# Substitutions in a minibinder against a Rhodospirillales acyl-CoA transferase

Target (acyl-CoA transferase, possibly a single domain): MADSPREAALKALFSALQGVPGPTVKRNEREDAKIPSGGLISLRDGDPGDPEVLLSPLQYAYTHRAELVVQVQASASASRDSALDTILRAIGAKLSADPTLGGVVDWATPGAPEIEDEAVEGAAGVKAAMVPVFLEYVSPTPLG

Starting binder: PSIEELKELSRLLKLEMRSLLRQFKRAESAEEMERILNEFKIVYEAFKKVSAALQEDDFEVNKFQRIIDRMEEQLEKAKAQ

Co-folded model of the target and the binder:
Amino acid sequence: MADSPREAALKALFSALQGVPGPTVKRNEREDAKIPSGGLISLRDGDPGDPEVLLSPLQYAYTHRAELVVQVQASASASRDSALDTILRAIGAKLSADPTLGGVVDWATPGAPEIEDEAVEGAAGVKAAMVPVFLEYVSPTPLG
Amino acid sequence: PSIEELKELSRLLKLEMRSLLRQFKRAESAEEMERILNEFKIVYEAFKKVSAALQEDDFEVNKFQRIIDRMEEQLEKAKAQ
């Protein structure tokens, strides 16, 4: 049985992110005890949202908000800043180079990151960002 | 027109551009591609005016400009065959 347009879109995004050099890329997996030295991108399926209903033929047009949680860890704040920025820029470059994810989606657009810093005195801190990625696709039914 | 009417128009113009993009991807000739791209540009100009009237940021305008740029690249390749 073929994947739904929703699952195909998420798989295509996940596959594209594997090409980002450095970080480990996971999808909806349980939290790791340790952030990998190159950083971590966690793809969350997110929310398809309410579709626009198209007619002739009947189709459901989604702007599906997936989420990328990007985490880096280093003892120096400047190192965390630089590492996060590098990964965010690489994600942006990857999506700009292939905005249809190999033709699987109509268009994919990253949104502005929501950035936070979890400093820990005297120990390596974590810096994180959530990047929404808007996946535009149509589906014949709400479930696929 | 009221703010709410402009917001609804903005929504409909975006949906039309999305539909035209899908039609462009399915087009079977450079002539069909060019016709669809020309219609897309007309809708895009209307969208820019509505977006400016609503004082929206440039996020969507920039997105649709990138779509036009890519459609123009693909049309040029199709004509060169």

The site lies mostly on the target's strands and adjoining loops. It combines the acidic Glu52, Asp106 and Glu136 with the nonpolar surfaces of Pro99, Trp107, Phe134 and Val138. Helix 1 of the binder runs past the acidic residues, and helix 3 lies over target Trp107.

The structures and binding effects described here may be plausible, but all are predictions and none is measured. Each design is compared with the reference, the best design up to that point, which is initially the starting binder.

1. K63T is predicted to destabilize the complex. In helix 3, binder Lys63 rests against target Trp107 and forms a salt bridge with target Glu136. Threonine is short and uncharged and probably cannot do either job, although the design yields no reliable pose in which to check this.

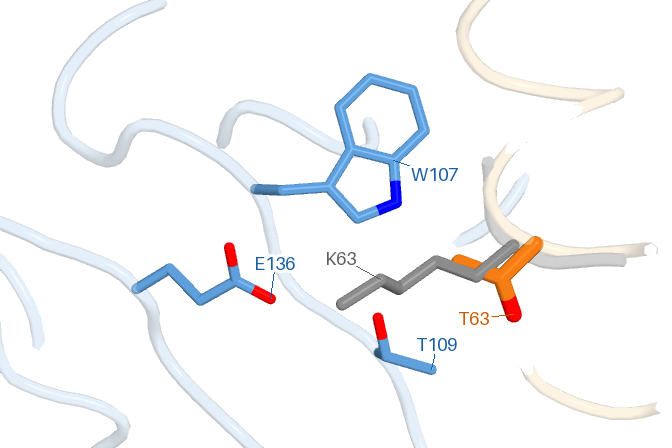
K63T overlaid on the reference pose near target Trp107, Thr109 and Glu136, with the old side chain in gray, the new one in orange and target residues in blue. Throughout, dashed lines are the polar contacts of just the one model drawn; the text counts only contacts that most of the models share.

2. With R11D, computed binding goes down sharply. Binder Arg11, in helix 1, lies against target Glu52 and pairs with its charge. The substituted binder cannot be placed with confidence, plausibly because aspartate turns an attraction into a repulsion.

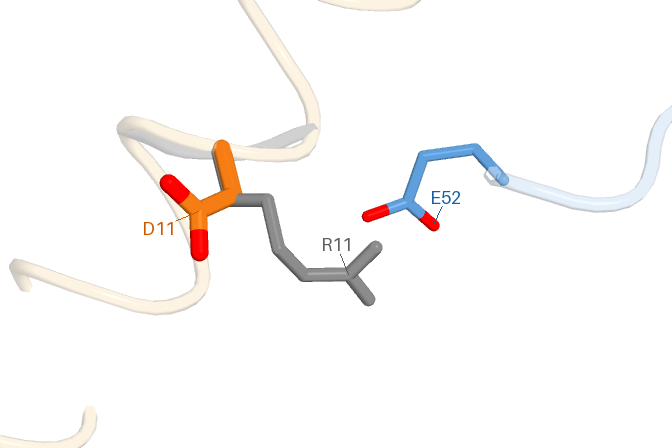
R11D overlaid on the reference pose, with target Glu52.

3. F59S is strongly disfavored by the calculation. Binder Phe59, in helix 3, only grazes target Thr109 and Pro110, yet no dependable binding mode is found with serine. Such light contacts do not explain so large a loss, though the ring may help support the helix's position.

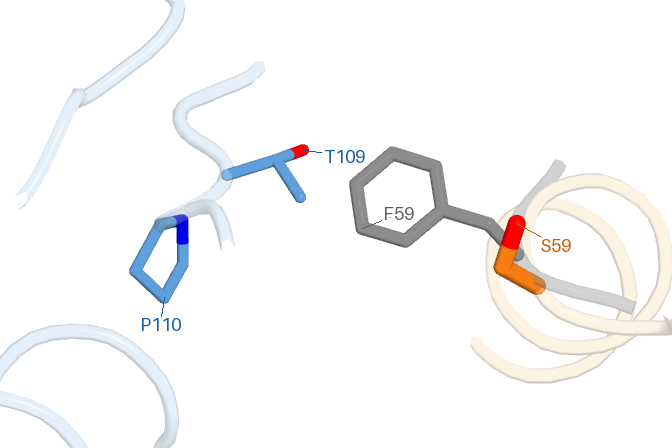
F59S overlaid on the reference pose, with target Thr109 and Pro110.

4. L15M is expected to reduce affinity greatly. Binder Leu15, in helix 1, sits against target Glu52, whereas the methionine design has an uncertain pose. Both side chains are nonpolar and similar in size, and the contacts offer no clear cause.

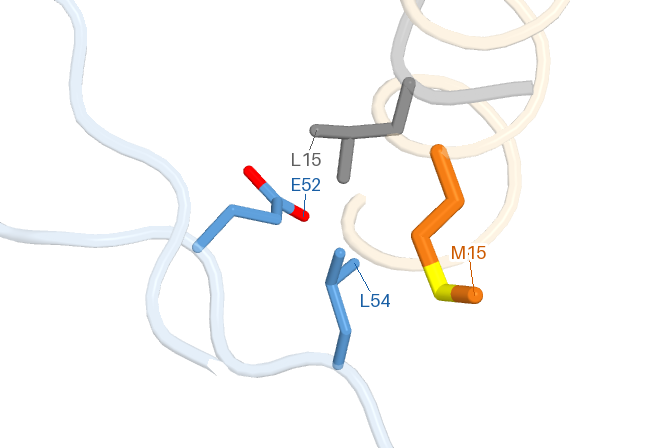
L15M beside target Glu52 and Leu54.

5. With I67M, computed binding goes up sharply, and this design becomes the reference. Both isoleucine and methionine at this helix 3 position lie against target Trp107. The new contact appears elsewhere, as binder Phe59 now meets target Phe134. The flexible, unbranched methionine may fit the indole in a way that lets the helix bring these aromatic rings together.

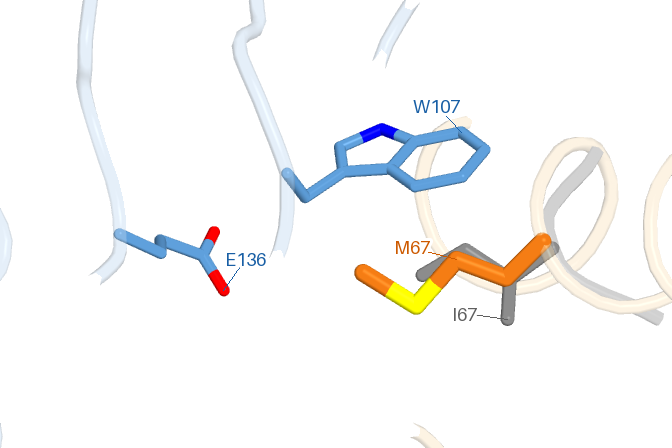
I67M beside target Trp107 and Glu136.

6. K25R leaves computed binding about the same. In the reference, Lys25 of binder helix 1 only brushes target Gly103, Val105 and Asp106. Arginine packs against target Thr100 and Asp106, hydrogen-bonds to the backbone of Val105 and Asp106, and forms a salt bridge with Asp106. The cost of desolvating and ordering it may offset these additions, and Lys25 is kept.

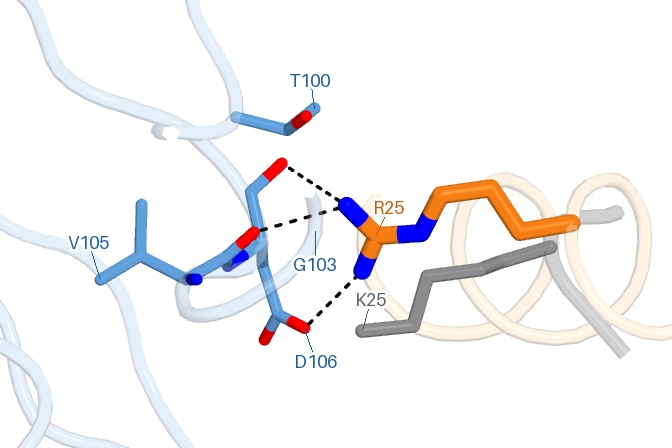
K25R with target Thr100, Gly103, Val105 and Asp106.

7. K25H performs on a par with the reference in silico and is not carried forward. Like lysine, histidine makes only glancing contact, here with target Thr100 and Asp106. The similar results for three different side chains suggest that little depends on this position's exact contacts.

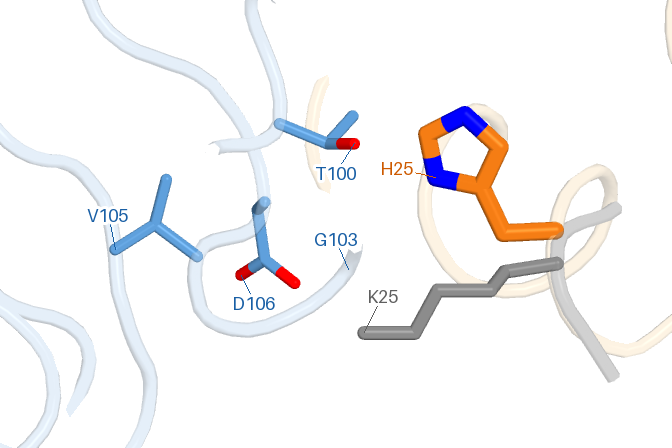
K25H with target Thr100, Gly103, Val105 and Asp106.

8. R70W is predicted to stabilize the complex, making I67M/R70W the reference. Arg70, in binder helix 3, lies on target Pro99 and Trp107. Tryptophan keeps those contacts and also reaches target Thr100. A broad aromatic ring probably suits this largely nonpolar patch better than a charge with no salt-bridge partner on the target.

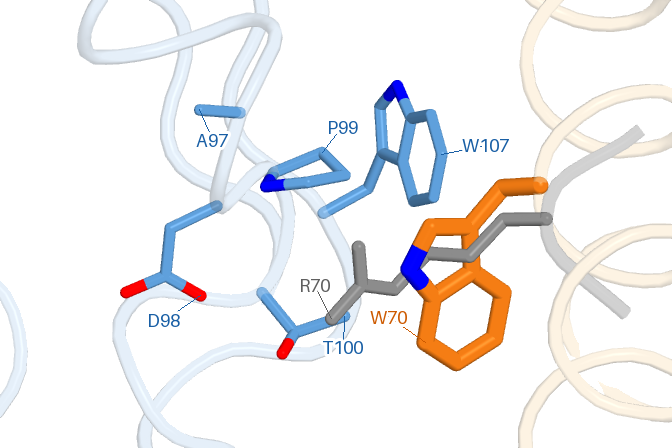
R70W with target Pro99, Thr100, Trp107 and neighboring residues.

9. R66H is neither favored nor disfavored by the calculation. Binder Arg66, in helix 3, skims target Ser96, Pro99 and Trp107, and histidine settles more closely against the same residues. The closer fit brings no evident benefit, so Arg66 stays.

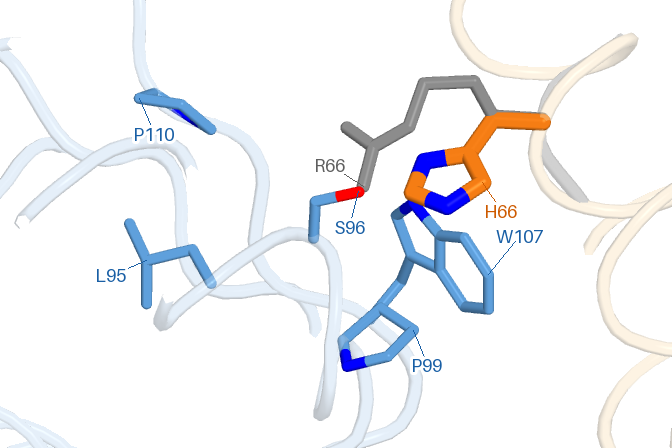
R66H with target Leu95, Ser96, Pro99, Trp107 and Pro110.

10. M67R underperforms in silico by a wide margin. Arginine still contacts target Trp107 and adds a salt bridge to target Glu136, while binder Lys25 gains a hydrogen bond to the backbone of target Gly103. However, binder Phe59 loses its packing against target Thr109 and Phe134, as does binder Lys63 against Trp107. The lost packing appears to outweigh the new polar contacts.

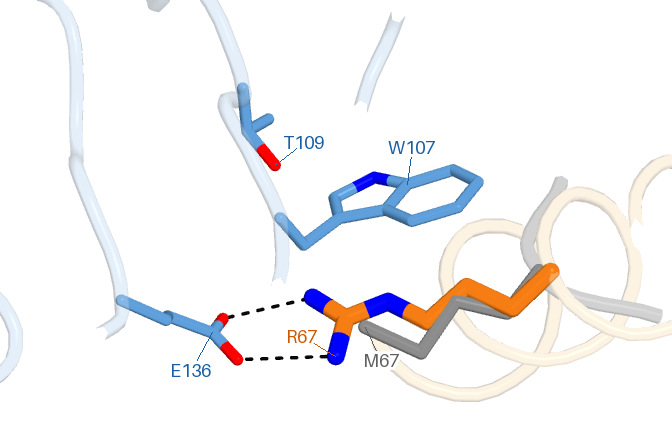
M67R beside target Trp107, Thr109 and Glu136.

11. R66M is expected to have little effect on affinity and is not retained. Methionine lightly touches target Ser96 and Trp107, without arginine's marginal contact with target Pro99. The positive charge at binder position 66 therefore seems dispensable.

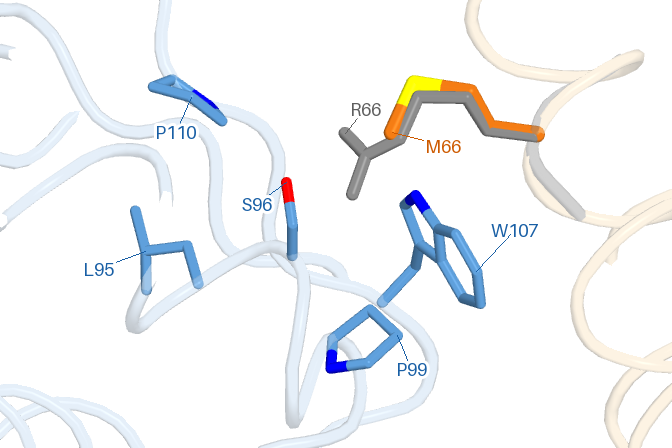
R66M with target Leu95, Ser96, Pro99, Trp107 and Pro110.

12. M67L is predicted to destabilize the complex severely. Leucine keeps the contact with target Trp107, and binder Arg18 and Leu21 gain packing against target Ala61 and Asp106, respectively. Binder Phe59, however, parts from target Phe134. Of the four residues tried at position 67, only methionine supports that aromatic contact, which suggests that shape matters here beyond hydrophobicity alone.

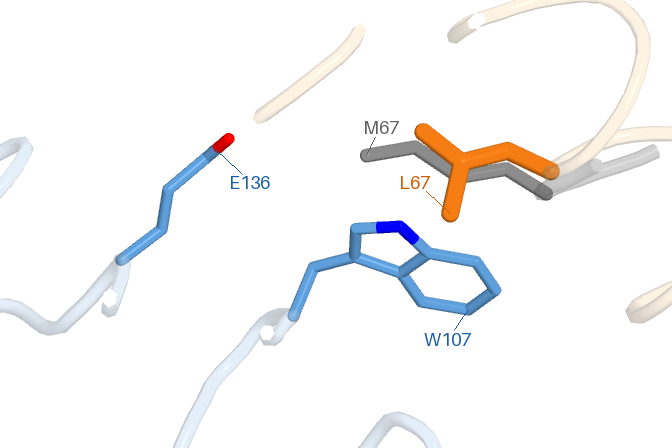
M67L beside target Trp107 and Glu136.

13. With R66N, computed binding is essentially unchanged, and the reference stands. Of arginine's light contacts, the shorter asparagine retains only the one with target Trp107. Binder position 66 thus appears to be peripheral, accepting charged, polar and nonpolar residues alike.

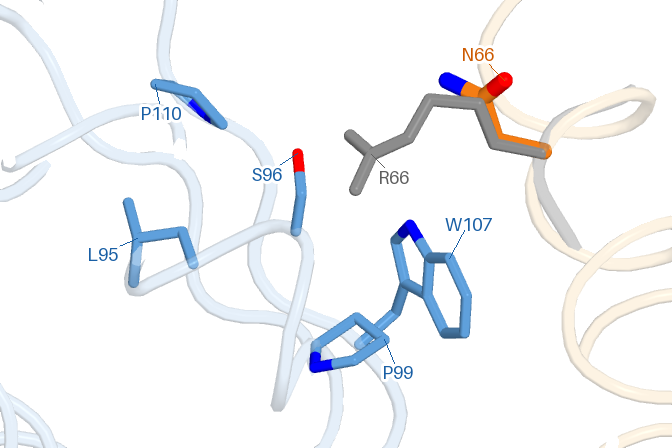
R66N with target Leu95, Ser96, Pro99, Trp107 and Pro110.

14. K63Y is heavily disfavored by the calculation. Tyrosine lies against target Trp107 and Thr109, but offers target Glu136 a hydrogen bond in place of lysine's salt bridge. Binder Phe59 also loses its hold on target Thr109 and Phe134, perhaps crowded out by the new ring. Together with K63T, this points to a preference for a long, slender, positive side chain.

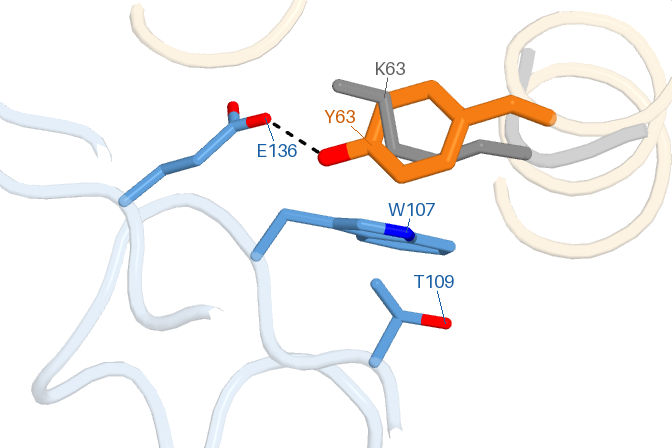
K63Y beside target Trp107, Thr109 and Glu136.

15. R11E is expected to reduce affinity. The salt bridge from binder Arg11 to target Glu52 is lost, and the new carboxylate sits close to that of Glu52. As with R11D, lost attraction and added repulsion are the likely causes.

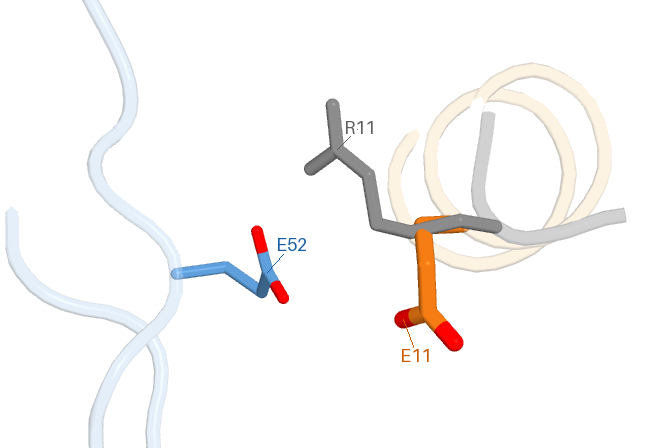
R11E beside target Glu52.

16. R18M outperforms the reference in silico and is carried forward. Arg18, in binder helix 1, hydrogen-bonds to target Thr63 and the backbone of target Tyr62, and both packs and forms a salt bridge with target Glu136. Methionine keeps only the packing against Glu136, so the contacts alone do not explain the gain. Arginine's polar bonds may fail to repay its desolvation, particularly as binder Lys63 already pairs with Glu136.

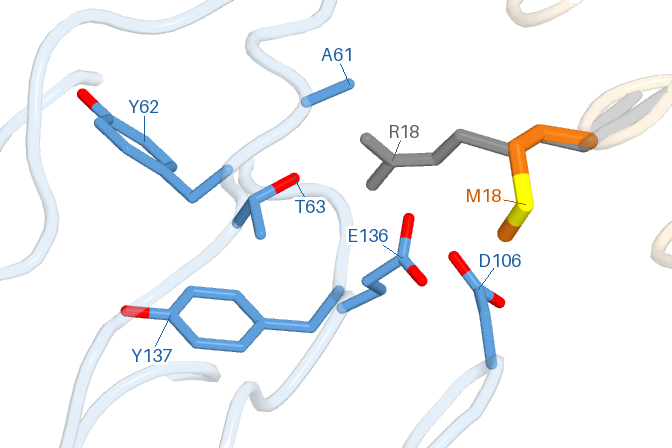
R18M with target Tyr62, Thr63, Glu136 and neighboring residues.

17. L15N has no appreciable effect on the predicted stability of the complex, and Leu15 is kept. Asparagine preserves leucine's packing against target Glu52 and adds a hydrogen bond to it. Both residues branch at the same carbon, so shape may matter more than polarity here. This would fit the L15M result, although that design was made from an earlier reference.

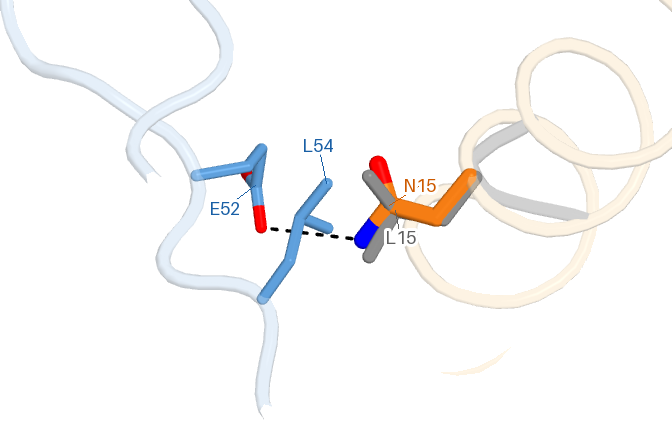
L15N beside target Glu52 and Leu54.

The best design is R18M/I67M/R70W, which has a confidently modelled interface and computed binding far above that of the starting binder.

Final binder: PSIEELKELSRLLKLEMMSLLRQFKRAESAEEMERILNEFKIVYEAFKKVSAALQEDDFEVNKFQRMIDWMEEQLEKAKAQ

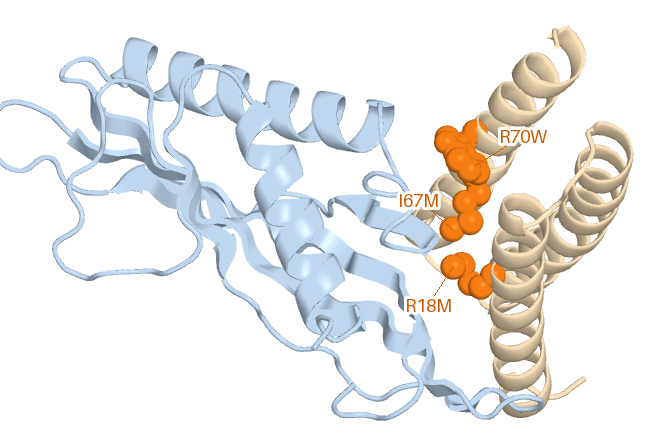
The final complex, with the target in pale blue, the binder in pale orange and the side chains changed by R18M/I67M/R70W as orange spheres.

The predictions favor a binder whose helix 3 covers target Trp107 and the surface around it. They call for a flexible methionine at binder position 67, a broad aromatic at 70 over target Pro99 and Thr100, and phenylalanine at 59 against target Thr109 and Phe134. Lysine suits position 63, where it both lies on target Trp107 and pairs with target Glu136.

On helix 1, they favor arginine at 11 opposite target Glu52, leucine or asparagine at 15, and methionine over arginine at 18. Binder Leu21 contacts target Trp107 and binder Arg22 pairs with target Asp106, but neither is varied here. Binder positions 25 and 66 tolerate every replacement tried.

The calculations argue against acidic residues at binder position 11, methionine at 15, serine at 59, threonine or tyrosine at 63, and isoleucine, leucine or arginine at 67. Added hydrogen bonds and salt bridges do not by themselves raise computed binding in this series, and it falls steeply in every design that loses the packing of binder Phe59 against target Phe134.